# Side-chain changes in a minibinder against a 4-fold beta flower protein

The target was a 4-fold beta flower domain-containing protein from Bacteria division WOR-3.

Target sequence: MTGDLPIYDKFGTAQYRLCDLVFYDYQGKPRGFLVGEAVYDIRGQHRGFYKSYVMRDRMGMVIGFAEGARIEGMTLPLVNIPSVPYRNLPAPEPPPDCNHKDCREGPPKWSMMPLGNMLVL

Starting binder sequence: MPSIEEVLAMSLAERRRVFRQRARYVARAAREGGASPADAEIAYRYYLQMIDVAFESGDEELFEDAFEELQ

Predicted starting complex, target first:
Amino acid sequence: MTGDLPIYDKFGTAQYRLCDLVFYDYQGKPRGFLVGEAVYDIRGQHRGFYKSYVMRDRMGMVIGFAEGARIEGMTLPLVNIPSVPYRNLPAPEPPPDCNHKDCREGPPKWSMMPLGNMLVL
Amino acid sequence: MPSIEEVLAMSLAERRRVFRQRARYVARAAREGGASPADAEIAYRYYLQMIDVAFESGDEELFEDAFEELQ
């Protein structure tokens, strides 16, 4: 009900849901963690950043967004709001070396990496 | 891949060319290791974007990230 924030790709398709600092897919599986502004996958590898409704890859290129995102120099697509899964599977603890990292803001360009590939190993 | 010392001795144009060749090799190795053709192509294009951003920005941290990714 609350705390479930869809993250959309450059086509307006939701690929992840941010809930209580965990990124879930639309099958309810945990795929990554938010530590401050840093985004880590489930293995603890740094994959990018999330700040102010904008998801960025390690270079700071835009890879996704949530409702409310504003990016000077970019037009964001219309979104398709999907059905939310019945429940989330339990999330593991973040690995111990997942540290805070300040968001890197790159140019207003889309990442070549699809958002759906960002947290899938 | 050349050592960091060898890379730093190259002109920017030669450095970019070497990194782009390495990106092709790494993507090919991933495909030979079982990645789908589509996934290998995504990885290749992502590495090329990383190289281009590092080269155009002059950001040493991005250069170091690209060098590490292409090992």
């Amino acid at each position: 009900m609350t705390g479930d924030l869809p993250i959309y790709d450059k086509f307006g398709t939701a690929q992840y849901r941010l809930c209580d600092l965990v990124f879930y897919d639309y099958q309810g599986k945990p795929r990554g963690f938010l530590v401050g502004e840093a985004v880590y996958d489930i293995r603890g590898q740094h994959r990018g950043f999330y700040k102010s409704y904008v998801m960025r890859d390690r270079m700071g290129m835009v890879i996704g967004f949530a409702e409310g995102a504003r990016i000077e120099g970019m037009t964001l697509p219309l979104v398709n709001i999907p059905s939310v899964p019945y429940r989330n599977l339990p999330a593991p603890e973040p690995p111990p070396d997942c540290n805070h990292k300040d968001c890197r803001e790159g140019p207003p360009k889309w990442s070549m990496m699809p958002l759906g590939n960002m947290l899938v190993l | 891949m050349p050592s960091i010392e060898e890379v730093l001795a190259m002109s920017l144009a030669e450095r970019r060319r070497v990194f782009r060749q390495r990106a092709r090799y790494v993507a090919r190795a991933a495909r030979e290791g079982g990645a789908s053709p589509a996934d290998a192509e995504i990885a290749y294009r992502y590495y090329l974007q990383m190289i281009d951003v590092a080269f155009e920005s002059g950001d040493e941290e991005l250069f170091e990230d690209a060098f590490e990714e292409l090992q």

All structures and effects on binding described here were predicted by computer, and none was measured in a laboratory.

## Q49I

Binder Q49, on helix 3, lay against target M61, S111 and M112 and hydrogen-bonded to the backbone of W110 and M112. Changing it to isoleucine was predicted to diminish binding sharply relative to the starting design, the initial baseline. The mutant could not be placed reliably on the target, probably because a branched hydrocarbon cannot replace the hydrogen bonds of an amide.

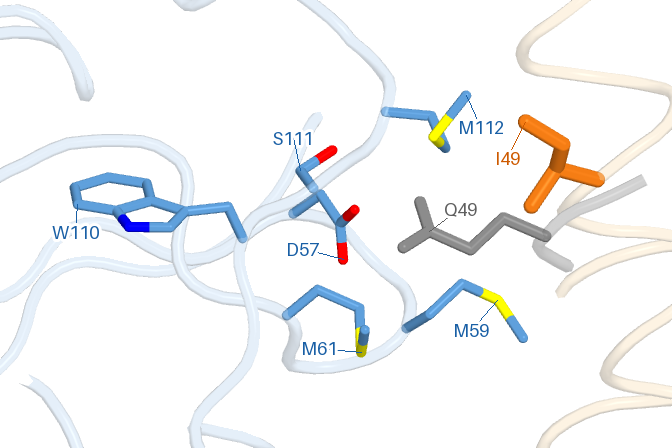
Binder Q49I, with the old side chain in gray, the new one in orange, and target residues including M61, W110 and M112 in blue. Throughout, dashed lines are the polar contacts of just the one model drawn; only those that persist from model to model count as bonds in the text.

## R45E, Q49N and L62I

This mutant combined Q49N with changes to binder R45, which touched target M112, and binder L62, which touched target M59 and R104. Predicted binding was greatly diminished, and no dependable arrangement emerged. Asparagine may be too short to reach the target backbone, although the other changes could have contributed.

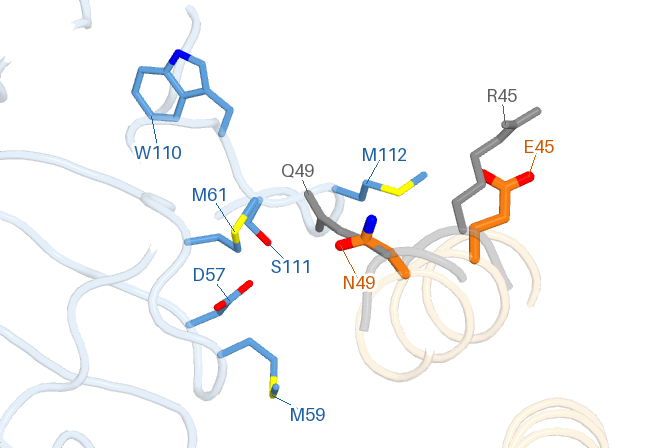
Binder Q49N and R45E beside target M61, W110, S111 and M112.

## R45K

Replacing only binder R45, the neighbor of target M112, with lysine left predicted binding essentially unchanged. Lysine made the same contact, suggesting that arginine's guanidinium group was dispensable. The starting design remained the baseline.

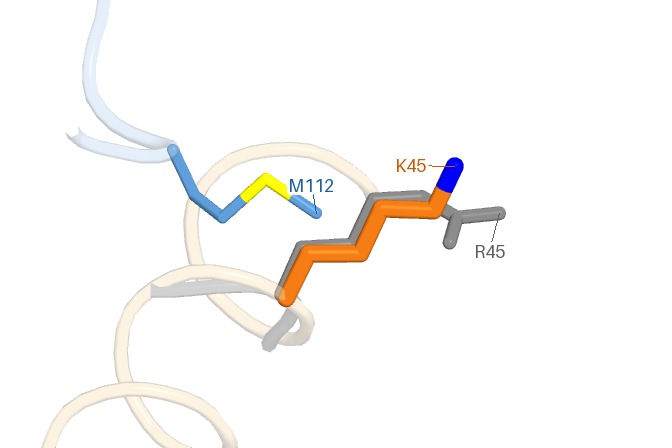
Binder R45K next to target M112.

## D39S, Y46L and D65S

In the baseline, binder D39 grazed target N117, Y46 rested on target M59 and M113, and D65 formed salt bridges with target R58 and R104. The combined changes were predicted to diminish binding severely, leaving the binder's position uncertain. Loss of the aromatic ring or of the charge pairing could have been responsible.

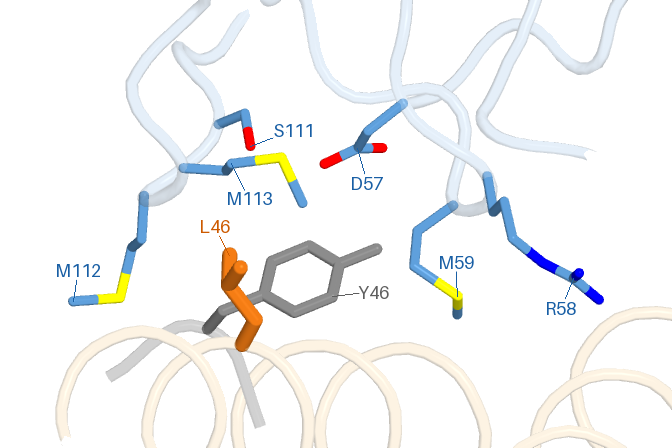
Binder Y46L among target residues including M59 and M113.

## Q49H

Histidine alone replaced binder Q49, the partner of the target backbone at W110 and M112. A large drop in predicted binding followed, with no convincing placement. Histidine can form hydrogen bonds, but its ring presumably could not reproduce the geometry of the glutamine amide.

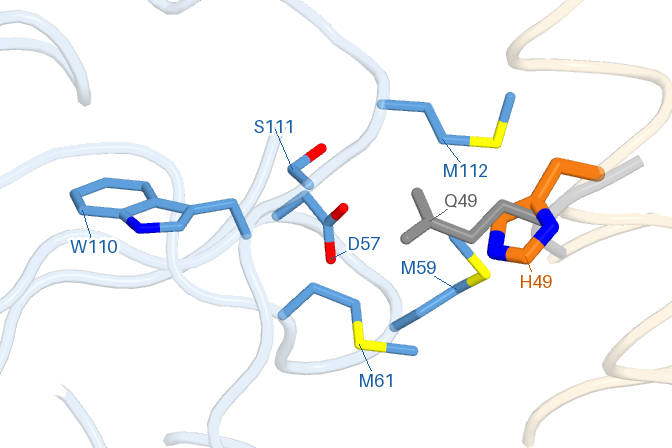
Binder Q49H with target M61 and the W110 to M112 segment.

## L62E

Binder L62, on helix 4 against target M59 and R104, became glutamate. The change was predicted to diminish binding, and the mutant lacked a well-defined docking position. Although glutamate might have paired with the arginine, this site seemed to prefer a nonpolar group beside the methionine and the arginine's hydrocarbon stem.

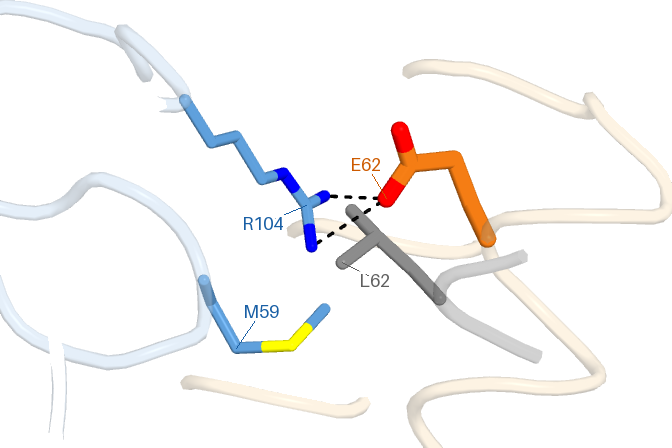
Binder L62E beside target M59 and R104.

## A43L

Binder A43, on helix 3, had no consistent contact with the target. Leucine in its place was predicted to boost binding greatly, and this mutant became the baseline. L43 reached target L121, while binder D39 also gained contact with L121 and binder I42 with target M113 and L121. The larger side chain probably completed a hydrophobic patch around the target's C-terminal residue, helping its neighbors settle against the surface.

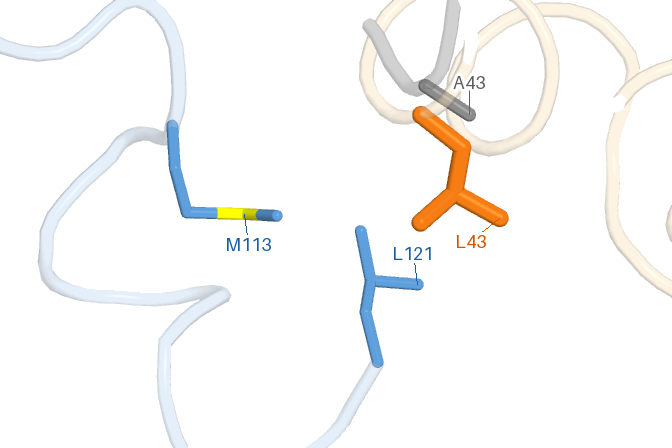
Binder A43L with target M113 and L121.

## R45A, D59S, F63L and D65E

Binder R45 touched target M112 and binder D65 paired with target R58 and R104, whereas binder D59, in a loop, and F63, on helix 4, made no lasting contact. Together the changes were predicted to boost binding, and all were carried into the baseline.

A45 still touched target M112, and E65 kept only the bridge to target R58. Binder V53 gained contact with target P107, while Y46 lost target M59. These shifts did not clearly explain the gain, and no single change could be credited.

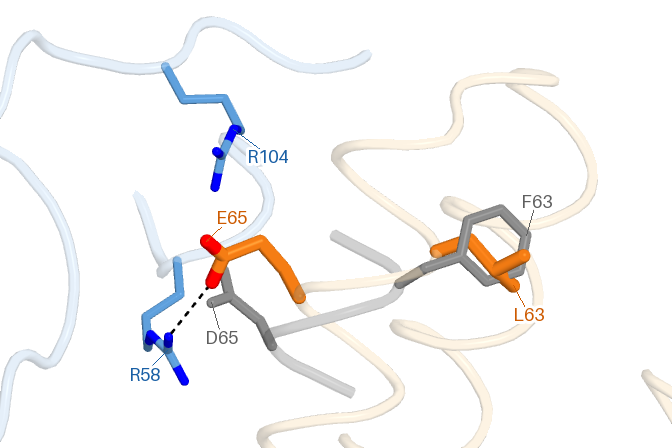
Binder D65E and F63L, shown with target R58 and R104.

## I42L, Q49V, A54P and E65H

Besides the backbone-binding Q49, this mutant altered binder I42, which lay on target M113, P114 and L121; A54, which brushed target M59; and E65, which paired with target R58. Computed binding fell steeply, and no trustworthy complex resulted. Valine removed the amide, histidine removed a negative charge, and proline may have distorted helix 3.

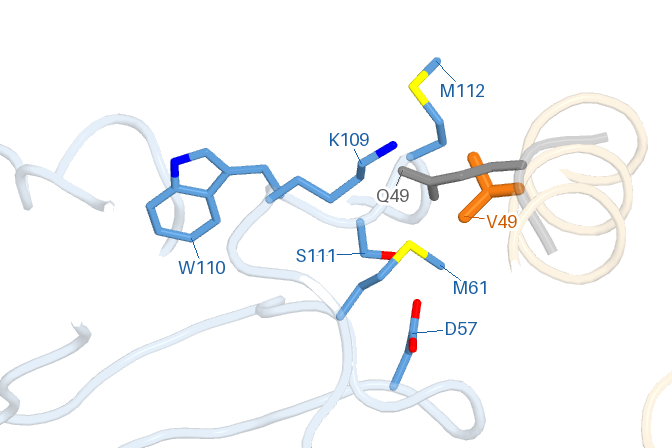
Binder Q49V overlaid on the earlier design's pose, near target M61, W110 and M112.

## L62M, E65D and E69Q

On helix 4, binder L62 contacted target M59 and R104, while E65 and E69 each formed a salt bridge with target R58. The mutant was predicted to boost binding and became the next baseline.

M62 kept the leucine's partners, and the restored D65 again bridged target R58 and R104. Q69 lay against R58, which gained a salt bridge from binder E68. A better arrangement of acids around the arginines, or the flexibility of methionine, may have helped, but their effects were not separated.

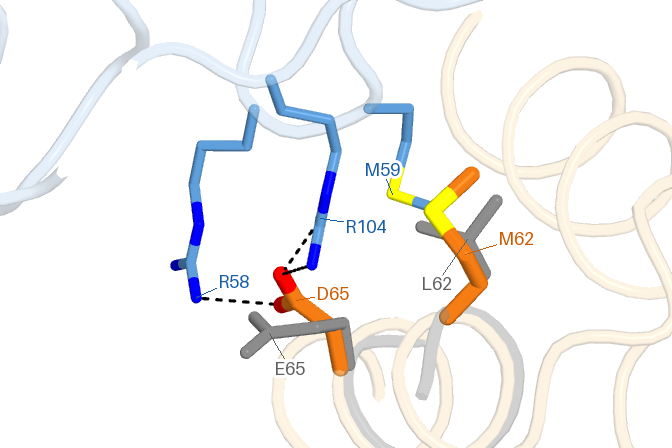
Binder L62M and E65D with target R58, M59 and R104.

## Q49L, M50E, A54R and D65Q

Binder Q49 held the target backbone, M50 and more lightly A54 met target M59, and D65 paired with target R58 and R104. Replacing them was predicted to diminish binding drastically, with no reliable binding mode. The mutant lost both the hydrogen-bonding amide and an acid, and it put charges beside a nonpolar methionine; any of these could have hurt.

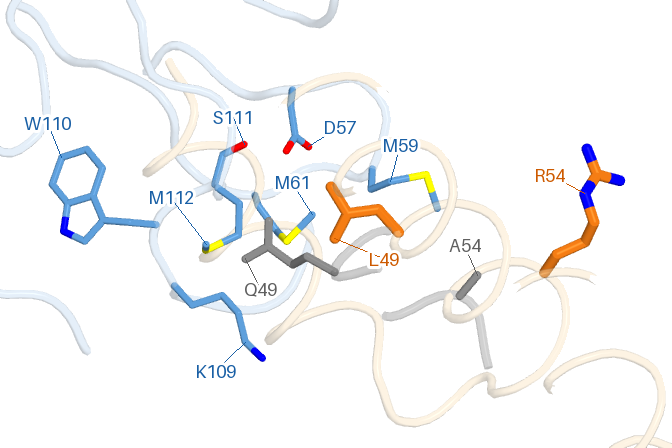
Binder Q49L and A54R superimposed on the earlier pose, with target M59, M61, W110 and M112.

## Q49V, A54R and D65N

Here binder M50 stayed, while Q49 at the target backbone, A54 near target M59 and D65 at the target arginines were changed. Predicted binding was again much diminished and the placement doubtful. Keeping M50 was thus insufficient, plausibly because the backbone hydrogen bonds and the charge at position 65 were still missing.

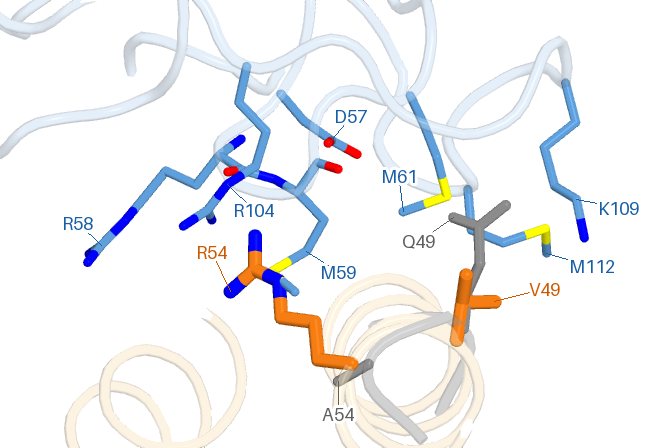
Binder Q49V and A54R laid over the earlier pose, among target residues including R58, M59, M61 and M112.

## L43F, V53I, E61W and E68D

In the baseline, binder L43 touched target L121, and V53 touched target M61 and P107. Binder E61 and E68 paired with target R104 and R58, respectively. These changes were predicted to diminish binding strongly, and no clear pose was found even with Q49 intact. Bulkier side chains may have crowded the interface, and tryptophan could not retain a salt bridge.

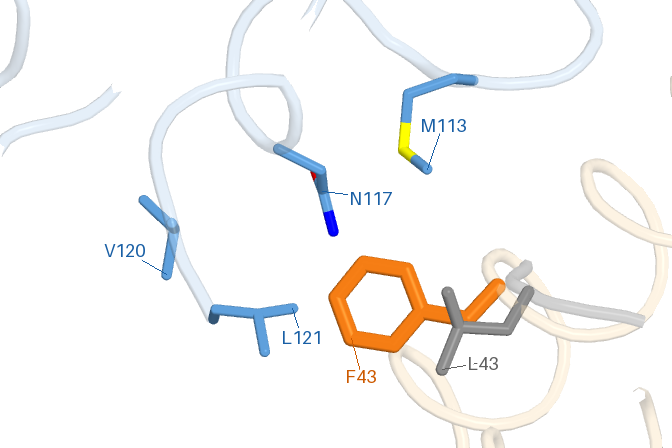
Binder L43F with target M113, N117, V120 and L121.

## A45Y, Y46F, Q49M and D65W

Binder A45 met target M112, Y46 lay against target D57 and M113, and Q49 and D65 engaged the target backbone and arginines. The mutant showed a large loss of predicted binding, and its orientation was unresolved. Methionine approximates glutamine's length without its amide, a plausible cause, though the lost hydroxyl, lost acid and added bulk could also have mattered.

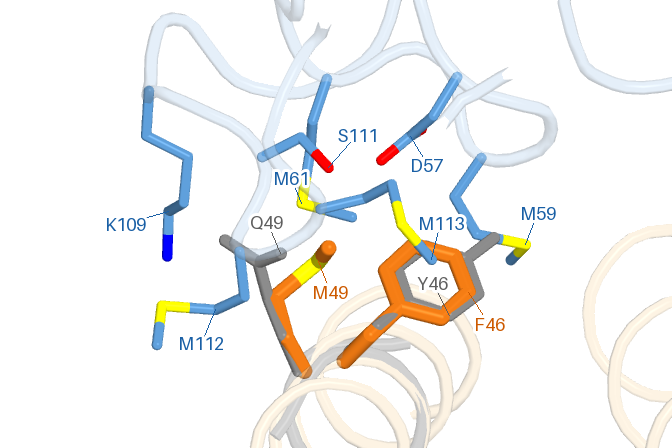
Binder Y46F and Q49M mapped onto the earlier pose, beside target D57, M61, M112 and M113.

## Q21E, A40V, M62L and Q69E

Binder Q21, on helix 2, and A40, on helix 3, had no persistent target partners. M62 touched target M59 and R104, and Q69 touched target R58. The changes were predicted to diminish binding. L62 kept the same partners and E69 regained its salt bridge to R58, but binder D65 lost its own. The acids may have competed for that arginine, although the other changes could not be excluded as causes.

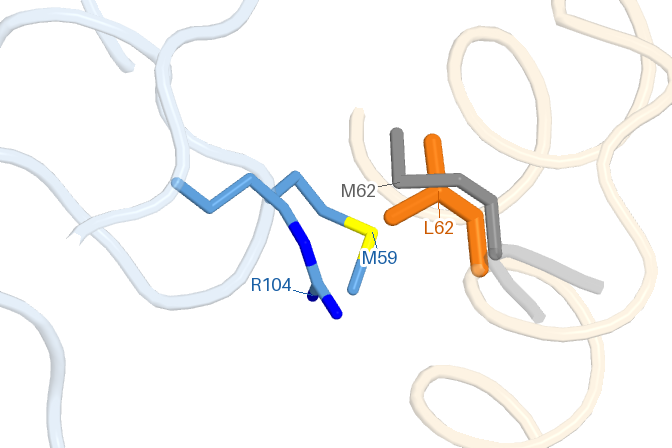
Binder M62L next to target M59 and R104.

## L43F, Y46T, V53L and E61K

Binder L43 had contacted target L121; Y46, target D57 and M113; V53, target M61 and P107; and E61, target R104. Modelled binding was heavily diminished, without a credible docked structure. Lysine probably repelled the arginine, while the resized side chains may have spoiled the fit of helix 3.

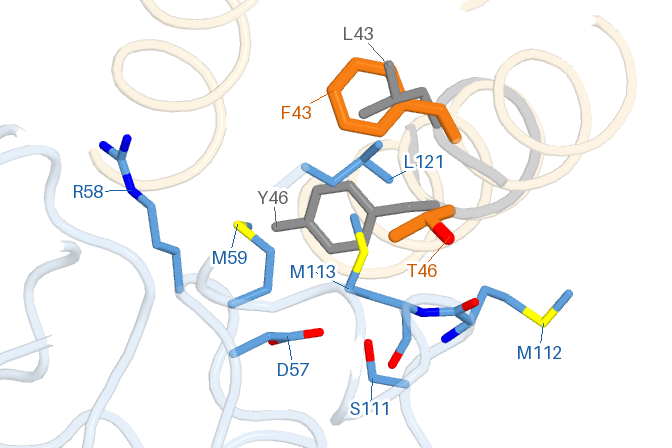
Binder Y46T and L43F overlaid on the earlier pose, with target D57, M59, M113 and L121.

## I42V, Y46Q and Q69R

Binder I42 rested on target M113, P114 and L121, Y46 on target D57 and M113, and Q69 on target R58. This combination was predicted to diminish binding greatly, and the binder's location was uncertain. Likely contributors were the reduced nonpolar surface on helix 3 and a positive charge facing R58.

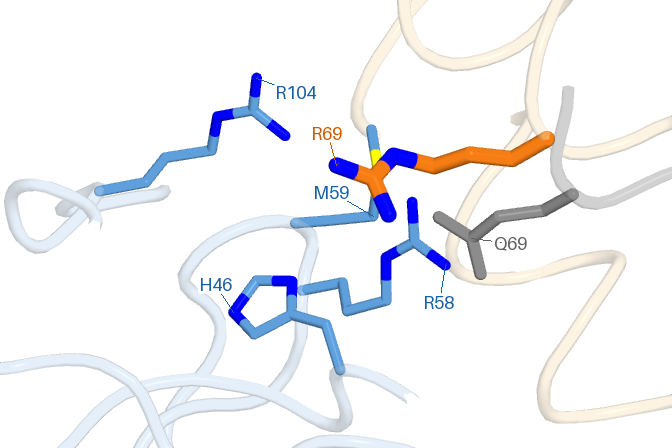
Binder Q69R set onto the earlier pose, with target H46, R58, M59 and R104.

## The final design

The best design was the baseline established by L62M, E65D and E69Q. It differed from the start by A43L, R45A, D59S, L62M, F63L and E69Q. Its interface was modelled with confidence, and it was predicted to bind far better than the starting design.

Final binder sequence: MPSIEEVLAMSLAERRRVFRQRARYVARAAREGGASPADAEILYAYYLQMIDVAFESGSEEMLEDAFEQLQ

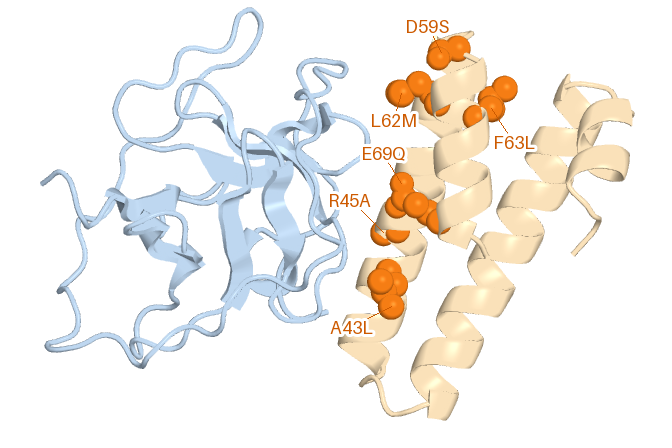
The final complex, with the target in pale blue, the binder in pale orange, and side chains that differ from the start as orange spheres.

## What the target wanted from a binder

On helix 3, the predictions favored glutamine at binder position 49, hydrogen-bonded to the backbone of target W110 and M112. Every mutant lacking it fared far worse, including those with no other change. They also favored leucine at 43, which joined I42 against target L121 and was the only gain traced to a single change. Binder Y46, M50 and V53 supplied aromatic and aliphatic surface for target M113, M59, M61 and P107, though these positions were altered only in combinations. Position 45 appeared permissive, accepting lysine or, alongside other changes, alanine.

On helix 4, the favored pattern was a nonpolar methionine or leucine at 62, acids at 61, 65 and 68 facing target R58 and R104, and a neutral glutamine at 69. The predictions argued most directly against replacing Q49 or placing an acid at 62. Less certainly, since the evidence came from combined changes, they disfavored removing the ring at 46, enlarging L43 or V53, neutralizing position 65, and setting positive charges opposite the target's arginines.